Researcher: The site on this YgiT-type zinc finger domain-containing protein, from unclassified Spirochaetota, mixes cysteine-bearing loops with strands and helices, and greasy side chains with charges of both signs. How can an antibody Fv cover the nonpolar parts while satisfying the polar groups it buries?

The target sequence is: MNIKQCPLCHNEVILGTALFSAELGEGVLIVKNVPATICPVCGEKWFDHETMIKLEAVADNARSRHALIEVVAFDAA

The starting Fv is: VH: EVKLLESGGGLVKPGGSLKLSCTASGILLSDYSLSWVRQIPEKRLEWVASISQTGAIKYPDSVAGRFTISRDNVRNILYLQMSSLRSEDTALYYCARDAVLDYWGQGTLVTVSS VL: DIVMTQAAFSNPVTLGTSASISCRSTKSLLSSKGVDFLYWYLQKPGQSPQLLIYQGTDLESGVPNRFSSSGSGTDFTLRISRVEAEDVGVYYCAQSRQIPYTFGGGTKLEIK

The predicted pose of the binder on its target:
């Protein structure tokens, strides 16, 4: 997703990193340092398509291992 | 997989109240801004409430003072409390995720009729 | 309020040909940073709306690239190249340039 101005507050967005969190059924995944577009005023965040593909793969791997709590860093490579 | 499911719709008399719920799975609602959008029987879509990730709330004048959006982050539920209901509030009510409304639930029907 | 205007029906199209759907706003949706706060949604029969295009021309993930949007300010056009049966439904434009956020009345895509 290529957000340039926040749809809610219209402030200029910044490029940064954010947490991604997801429920895995009986577990929780947290991925740190995920590249994101962020509204610095309202805190809204967006991840692009390539990033979401990688996050989905991380979540699928954690789910297949029946992880209860998993905290990992995002791998941009 | 993301799922949003609305509930709490039904038949109510003018002047009455209803509380709608939107339950979420696959995501944590605290990570997103959230909105209620209704679809009037003439197929018109109307925005009715939003709550930002930081808790900022907005309404159109048509529902301000009558509707209250709220979020329970512990239970992962979005709410719409509706009061002083009018016949023109009859619609299918959707909850939708984030500021661009990239994901919508299936909707819950509210009918206001005497 | 910003009024978003669409015709209720598109001209019927033959499968595999192109369709265009127009949307007009009573005020400019263009920001000082050159962003149009315009969105397109598709509601297929019996389904909830789905996002197609955001902030003017950007295509949502998973949406086929045969969908595109053009125009700026007050006049916008959604184009669908090589229309398929699955494209049947009602297309809505919407704006977030100012409160209240508003939707067009929807344009039903018809296939001959």
């Amino acid at each position: 997703m290529n957000i340039k101005q926040c749809p809610l507050c219209h402030n200029e967005v910044i490029l940064g990193t954010a947490l991604f969190s997801a429920e895995l059924g009986e577990g929780v995944l947290i991925v740190k340092n995920v590249p994101a577009t962020i509204c610095p005023v309202c805190g809204e965040k967006w991840f692009d398509h390539e990033t979401m593909i990688k996050l989905e793969a991380v979540a699928d791997n954690a789910r297949s291992r029946h992880a209860l709590i998993e905290v990992v860093a995002f791998d941009a490579a | 997989e993301v799922k949003l499911l609305e509930s709490g719709g039904g038949l109510v008399k003018p002047g009455g109240s209803l509380k709608l719920s939107c339950t979420a799975s696959g995501i944590l609602l605290s990570d997103y801004s959230l909105s209620w959008v209704r679809q009037i029987p003439e197929k018109r879509l109307e925005w009715v409430a939003s709550i930002s990730q930081t808790g900022a709330i907005k309404y159109p004048d048509s529902v301000a003072g009558r509707f209250t959006i709220s979020r329970d982050n512990v239970r992962n539920i979005l709410y719409l409390q509706m009061s002083s209901l009018r016949s023109e509030d009859t619609a299918l009510y959707y909850c939708a995720r984030d500021a661009v409304l990239d994901y919508w639930g299936q909707g819950t029907l509210v009918t206001v009729s005497s | 309020d910003i009024v978003m205007t669409q015709a209720a029906f598109s001209n019927p199209v033959t499968l595999g040909t192109s369709a265009s759907i127009s949307c007009r706003s009573t005020k400019s949706l263009l920001s000082s940073k050159g962003v149009d706060f315009l969105y397109w949604y598709l509601q297929k029969p019996g389904q909830s709306p789905q996002l197609l295009i955001y902030q003017g021309t950007d295509l949502e993930s998973g949406v086929p690239n045969r969908f595109s949007s053009s125009g700026s300010g007050t006049d916008f056009t959604l184009r669908i190249s090589r229309v398929e049966a699955e494209d049947v439904g009602v297309y809505y434009c919407a704006q977030s340039r100012q409160i209240p956020y508003t939707f067009g009345g929807g344009t039903k895509l018809e296939i001959k």

Modeller: Every structure and binding outcome here is computed, and none is measured. Numbering is sequential along each chain, with no antibody scheme. Residues marked VH or VL are the binder's, and the rest are the target's. Initially VL lies along the N-terminal loop, CDR-H3 meets P7 and L8, and the other VH loops face the strands around S21 and E44.

Researcher: What happens in the first trial, with VL Y54→P, D58→H and S96→P?

Modeller: The set is predicted to be strongly deleterious, and no reliable complex emerges. Framework VL Y54 covers M1, N2 and I3, VL D58 forms a salt bridge with K4, and the VL S96 backbone hydrogen-bonds to H10. Proline constrains the backbone and histidine removes the negative charge, so any of these changes could be responsible.

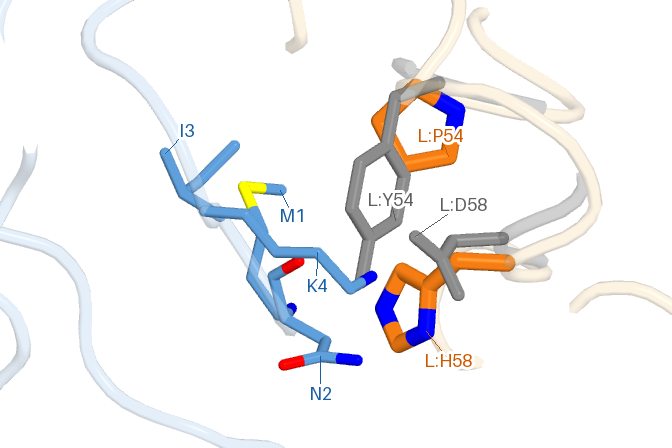
VL Y54→P and D58→H, overlaid on the earlier pose near M1, N2, I3 and K4, with old side chains gray, new ones orange and target residues blue. These views use one predicted model apiece and draw its polar contacts as dashes; some don't hold up in repeat predictions, and the text doesn't count them.

Researcher: What about VL Y101→L, in CDR-L3?

Modeller: That is predicted to be neutral. The tyrosine only grazes P7 and L8, and leucine makes no consistent contact, so there seems little to lose. The starting design remains the running best.

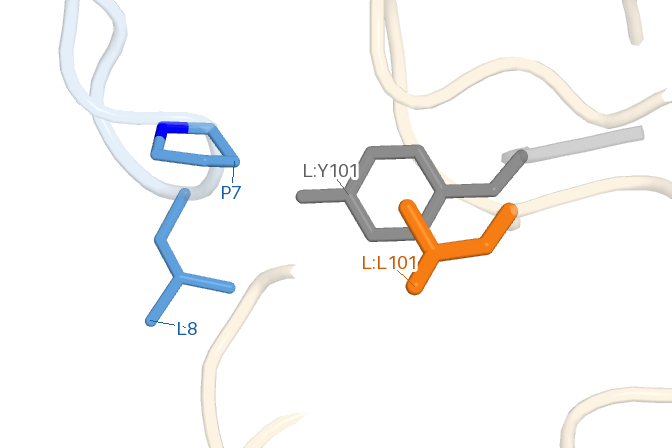
VL Y101→L beside P7 and L8.

Researcher: And VH L28→N with VL D58→E and S61→Y?

Modeller: The modelled interaction holds about level, so none is kept. VH N28 hydrogen-bonds to S21, where leucine simply rested. VL E58 keeps the K4 salt bridge and adds a bond to N2, while VL Y61 touches H49 without serine's hydrogen bond. CDR-H2 gains contact with E44 but loses C42 and L8, so gains and losses may cancel.

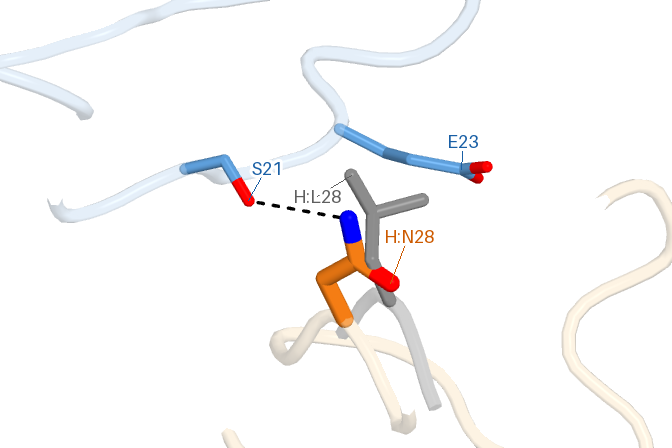
VH L28→N near S21 and E23.

Researcher: How does a trial of VL S31→Y, S61→Q and S96→F fare?

Modeller: The modelled interaction gets much weaker, with no trustworthy arrangement of the partners. These serines hydrogen-bond to Q5, H49 and, through the backbone, H10, respectively. Larger side chains may crowd those close approaches, though this trial cannot say which matters.

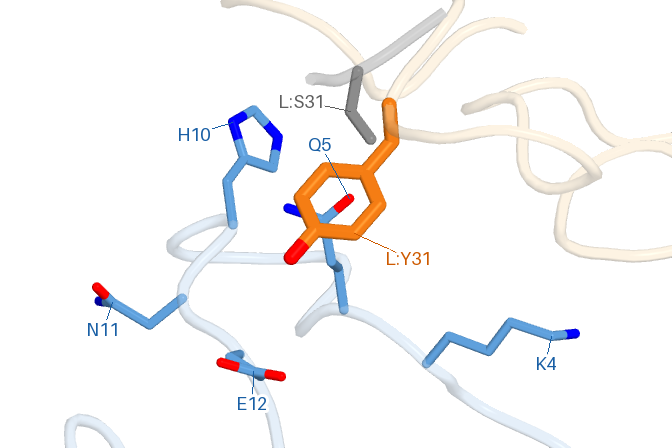
VL S31→Y, overlaid on the earlier pose near K4, Q5, H10, N11 and E12.

Researcher: Take VL Y54→R, D58→Y and R97→H.

Modeller: They are predicted to be severely deleterious, leaving the binding mode unresolved. VL R97 only brushes H10, but the other changes replace the ring over M1 to I3 with a cation and remove K4's acidic partner. Repulsion near K4 is plausible, although no change is tested alone.

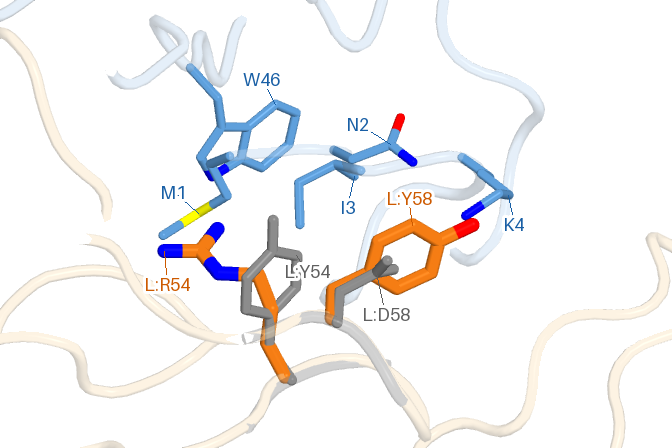
VL Y54→R and D58→Y, overlaid on the earlier pose near M1, N2, I3, K4 and W46.

Researcher: What of VH L28→I and A99→N with VL Y39→R?

Modeller: The modelled interaction gets far weaker, and the placement is uncertain. VH L28 rests on S21, VH A99 meets P7 and L8, and VL Y39 skims P7. An amide and a charge beside that nonpolar patch could be costly to bury, but the blame cannot be divided.

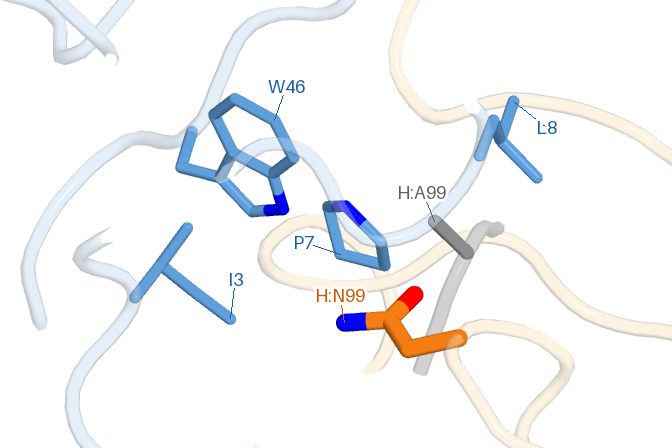
VH A99→N near I3, P7, L8 and W46.

Researcher: Suppose the only change is VL K33→N, in CDR-L1.

Modeller: The prediction is neutral, and lysine stays. Asparagine still lies against Q5 and E12, with a hydrogen bond to E12 replacing the salt bridge. Small contacts with C42 and H49 lapse elsewhere. The charge appears dispensable, perhaps because water already screens it.

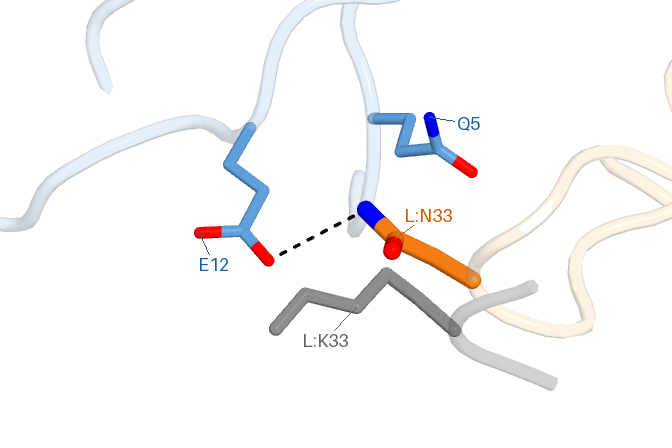
VL K33→N beside Q5 and E12.

Researcher: And VL S31→H by itself?

Modeller: It is predicted to be strongly deleterious, with no dependable docking. Serine's small hydroxyl bonds to Q5, and an imidazole may not fit the same space. That could also account for the earlier loss with tyrosine here.

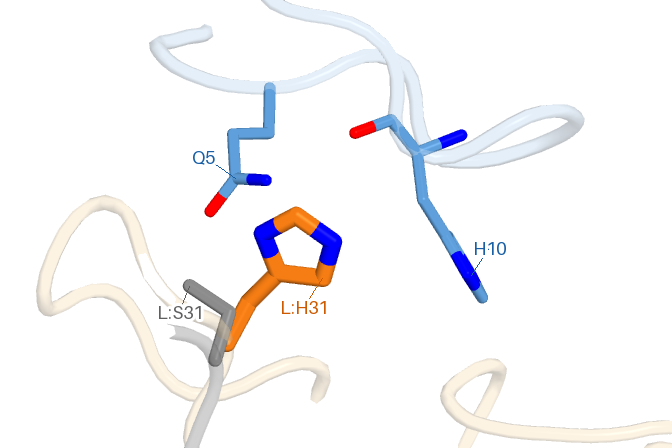
VL S31→H, overlaid on the earlier pose near Q5 and H10.

Researcher: What comes of VH D31→N and A99→I with VL R97→M?

Modeller: The modelled interaction gets stronger, and this becomes the running best. VH N31 gives up aspartate's S21 hydrogen bond and K45 salt bridge to lie against F20. VH I99 offers P7 and L8 more hydrocarbon than alanine, while VL M97, like arginine, only brushes H10. VH Q53 gains bonds to E44 and K45 as other VH contacts with E44, C42 and L8 lapse. Better nonpolar contact is a reasonable inference, but the credit belongs to the set.

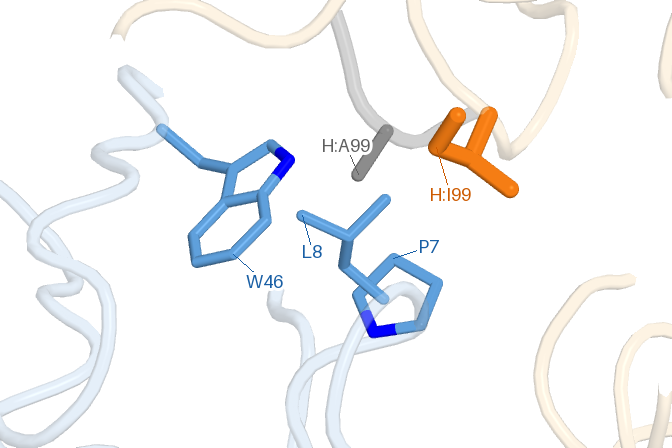
VH A99→I near P7, L8 and W46.

Researcher: On that background, what does VL D58→E do?

Modeller: It is predicted to be neutral and is not kept. The longer acid retains the K4 salt bridge and adds a hydrogen bond to N2. Either acid seems adequate.

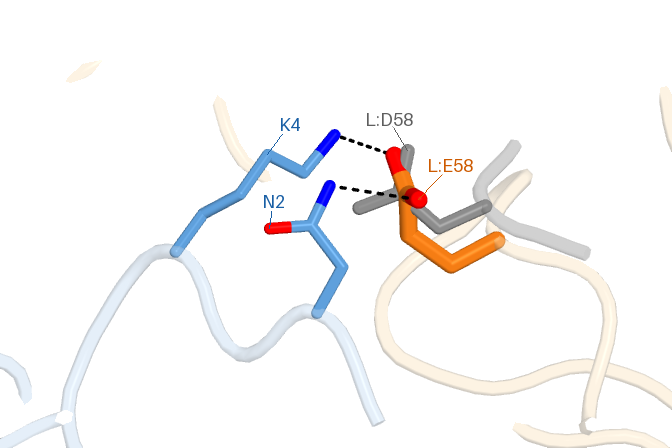
VL D58→E beside N2 and K4.

Researcher: And VH L28→N alone, in CDR-H1?

Modeller: This is predicted to be beneficial, giving a new running best. Leucine now touches A22, whereas asparagine touches both S21 and A22. A polar group may suit this strand better. The same change was part of a neutral trial earlier, so its companions or the background may matter.

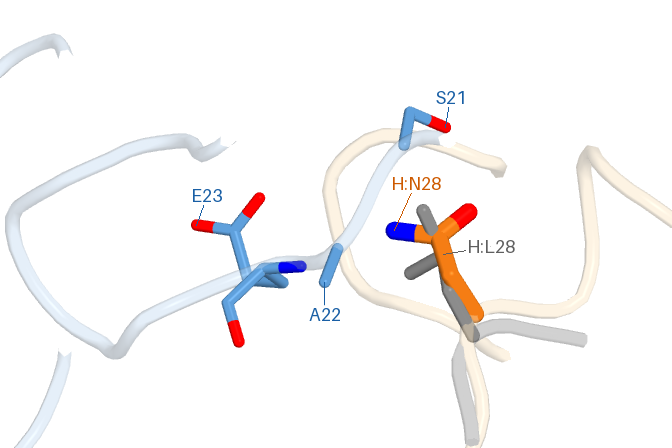
VH L28→N near S21, A22 and E23.

Researcher: How about VL L29→V, in CDR-L1?

Modeller: The modelled interaction is essentially unchanged, so leucine stays. Neither residue keeps contact with the target, and small rearrangements around Q5, H10 and E44 bring no net benefit.

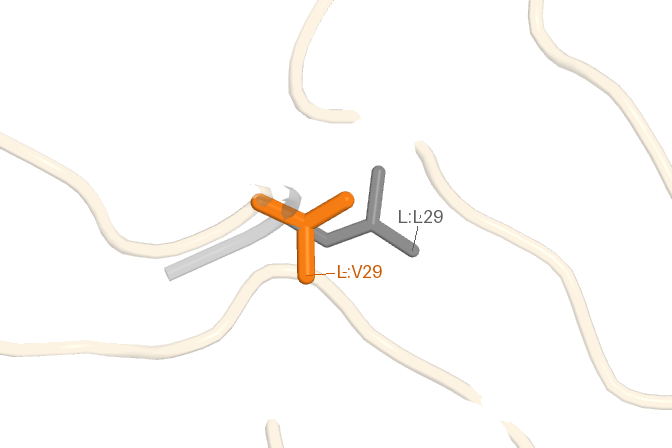
VL L29→V, with no target residue close enough to draw.

Researcher: In the same loop, what about VL K33→V, V35→L and F37→K?

Modeller: Together they are predicted to be highly deleterious, and no credible complex results. All the original residues touch Q5, with VL K33 also reaching E12, VL V35 reaching K4 and VL F37 reaching H10. Swapping the ring for a charge while reshaping its neighbours may spoil the fit around Q5, though the individual effects are unknown.

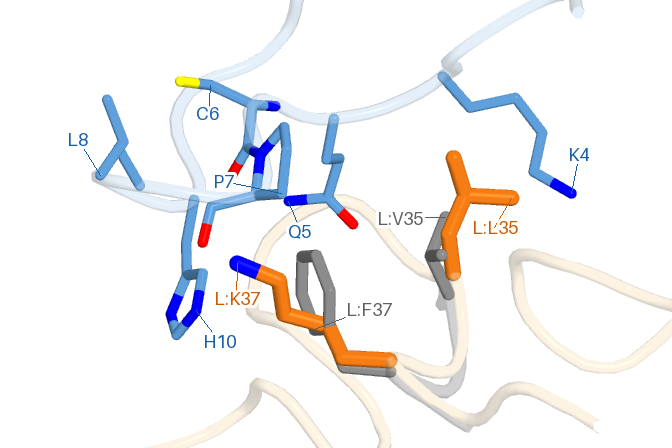
VL F37→K and V35→L, overlaid on the earlier pose near K4, Q5, C6, P7, L8 and H10.

Researcher: What does VH N28→T give?

Modeller: The modelled interaction gets much stronger, making this the running best. Where asparagine touched S21 and A22, threonine sits against F20 and A22 and hydrogen-bonds to helical E56 through both side chain and backbone. Its methyl and hydroxyl seem well matched to a nonpolar patch beside an acid. VH V2, Y32 and V74 also gain contacts with M52, F47 and E23, respectively, suggesting that VH settles more broadly.

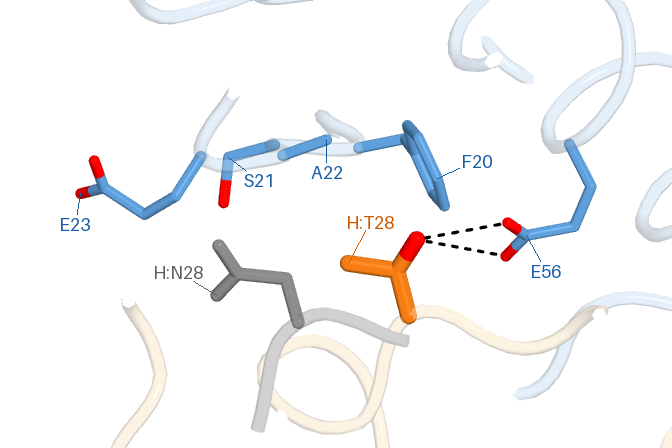
VH N28→T among F20, S21, A22, E23 and E56.

Researcher: What follows from VL Y54→V?

Modeller: It is predicted to be neutral, and tyrosine is retained. Valine keeps M1 but loses I3 and N2, including the bond to the N2 backbone. VL D58 picks up N2 and VL E60 reaches M1, which may compensate.

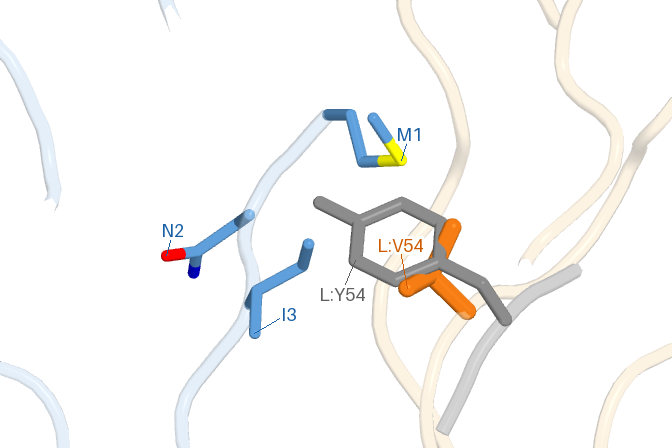
VL Y54→V beside M1, N2 and I3.

Researcher: And VL Y54→L?

Modeller: Again the prediction is neutral, and the change is set aside. Leucine also touches only M1, while VL Q55 loses I3 and VH Y32 loses M52. No compensating contacts explain this, but the ring appears optional when a nonpolar side chain still meets M1.

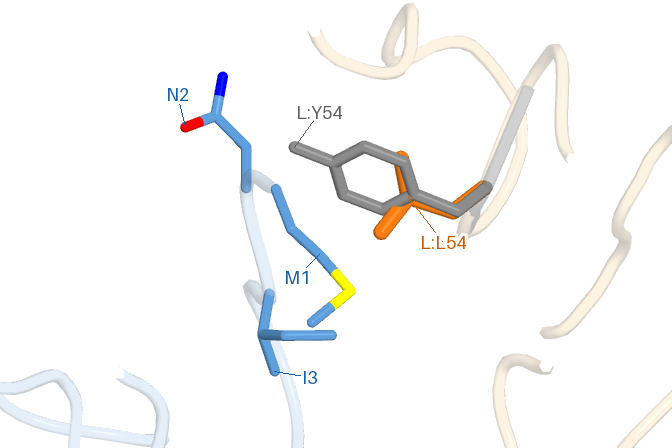
VL Y54→L beside M1, N2 and I3.

Researcher: How do VH G26→A, N31→F and R97→K turn out?

Modeller: The modelled interaction gets weaker, so they are dropped. VH A26 grazes E56 as glycine did, and VH K97 skims M1 as well as arginine's neighbour M52. VH F31 keeps F20 and spreads over A22, L55, E56 and A59, but loses the bond asparagine now makes to the S21 backbone. VH T28 loses F20 and A22, and VH V2 loses M52, despite new VH hydrogen bonds to R63, E56 and E44. The ring may displace threonine, though it is not tested alone.

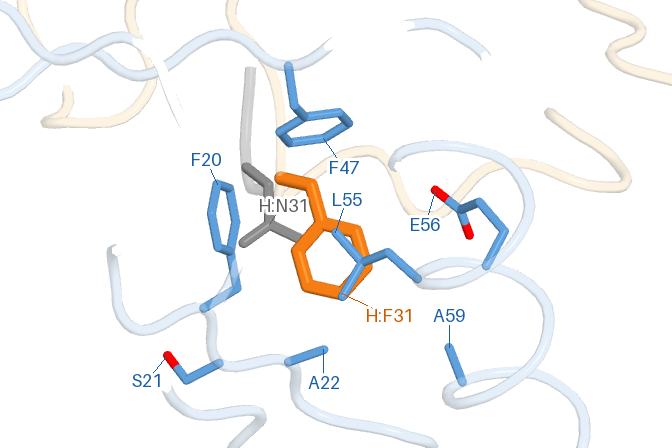
VH N31→F among F20, S21, A22, F47, L55, E56 and A59.

Researcher: Which design is best overall?

Modeller: It carries VH L28→T, D31→N and A99→I with VL R97→M. Its modelled interaction is much stronger than the starting one, and its interface is predicted with confidence.

Its sequence is: VH: EVKLLESGGGLVKPGGSLKLSCTASGITLSNYSLSWVRQIPEKRLEWVASISQTGAIKYPDSVAGRFTISRDNVRNILYLQMSSLRSEDTALYYCARDIVLDYWGQGTLVTVSS VL: DIVMTQAAFSNPVTLGTSASISCRSTKSLLSSKGVDFLYWYLQKPGQSPQLLIYQGTDLESGVPNRFSSSGSGTDFTLRISRVEAEDVGVYYCAQSMQIPYTFGGGTKLEIK

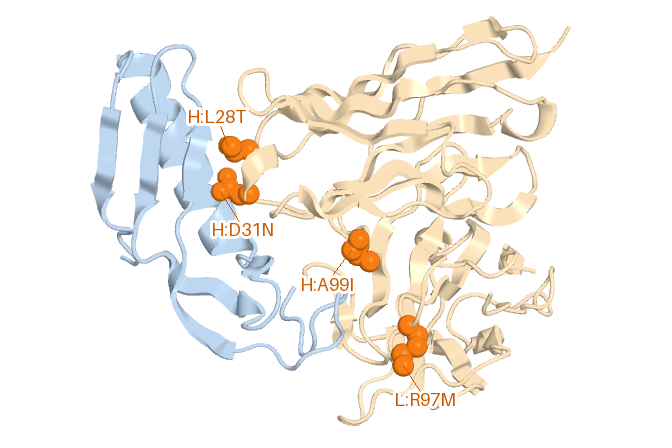
The final complex, with the target pale blue, the binder pale orange and side chains that differ from the start as orange spheres.

Researcher: So what does this target want from a binder?

Modeller: The predictions favor threonine at VH 28, joining the F20 and A22 patch to E56. They also favor, as parts of a set, asparagine at VH 31 and nonpolar isoleucine at VH 99 against P7 and L8. VH Y32 covers F47 and M52, while polar VH S33 and Q53 engage E44.

Along the N-terminal loop, they favor a small serine at VL 31 for Q5, with VL V35, F37 and S96 left intact and VL Q55 bonding to the target's backbone. Either acid at VL 58 serves K4. VL 54 accepts tyrosine, valine or leucine against M1, and VL 33 accepts lysine or asparagine beside E12.

The clearest thing to avoid is a ring at VL 31. Prolines at VL 54 and 96, new positive charges at VL 37, 39 and 54, asparagine at VH 99 and phenylalanine at VH 31 are also suspect, though each is predicted to be deleterious only in combination with other changes.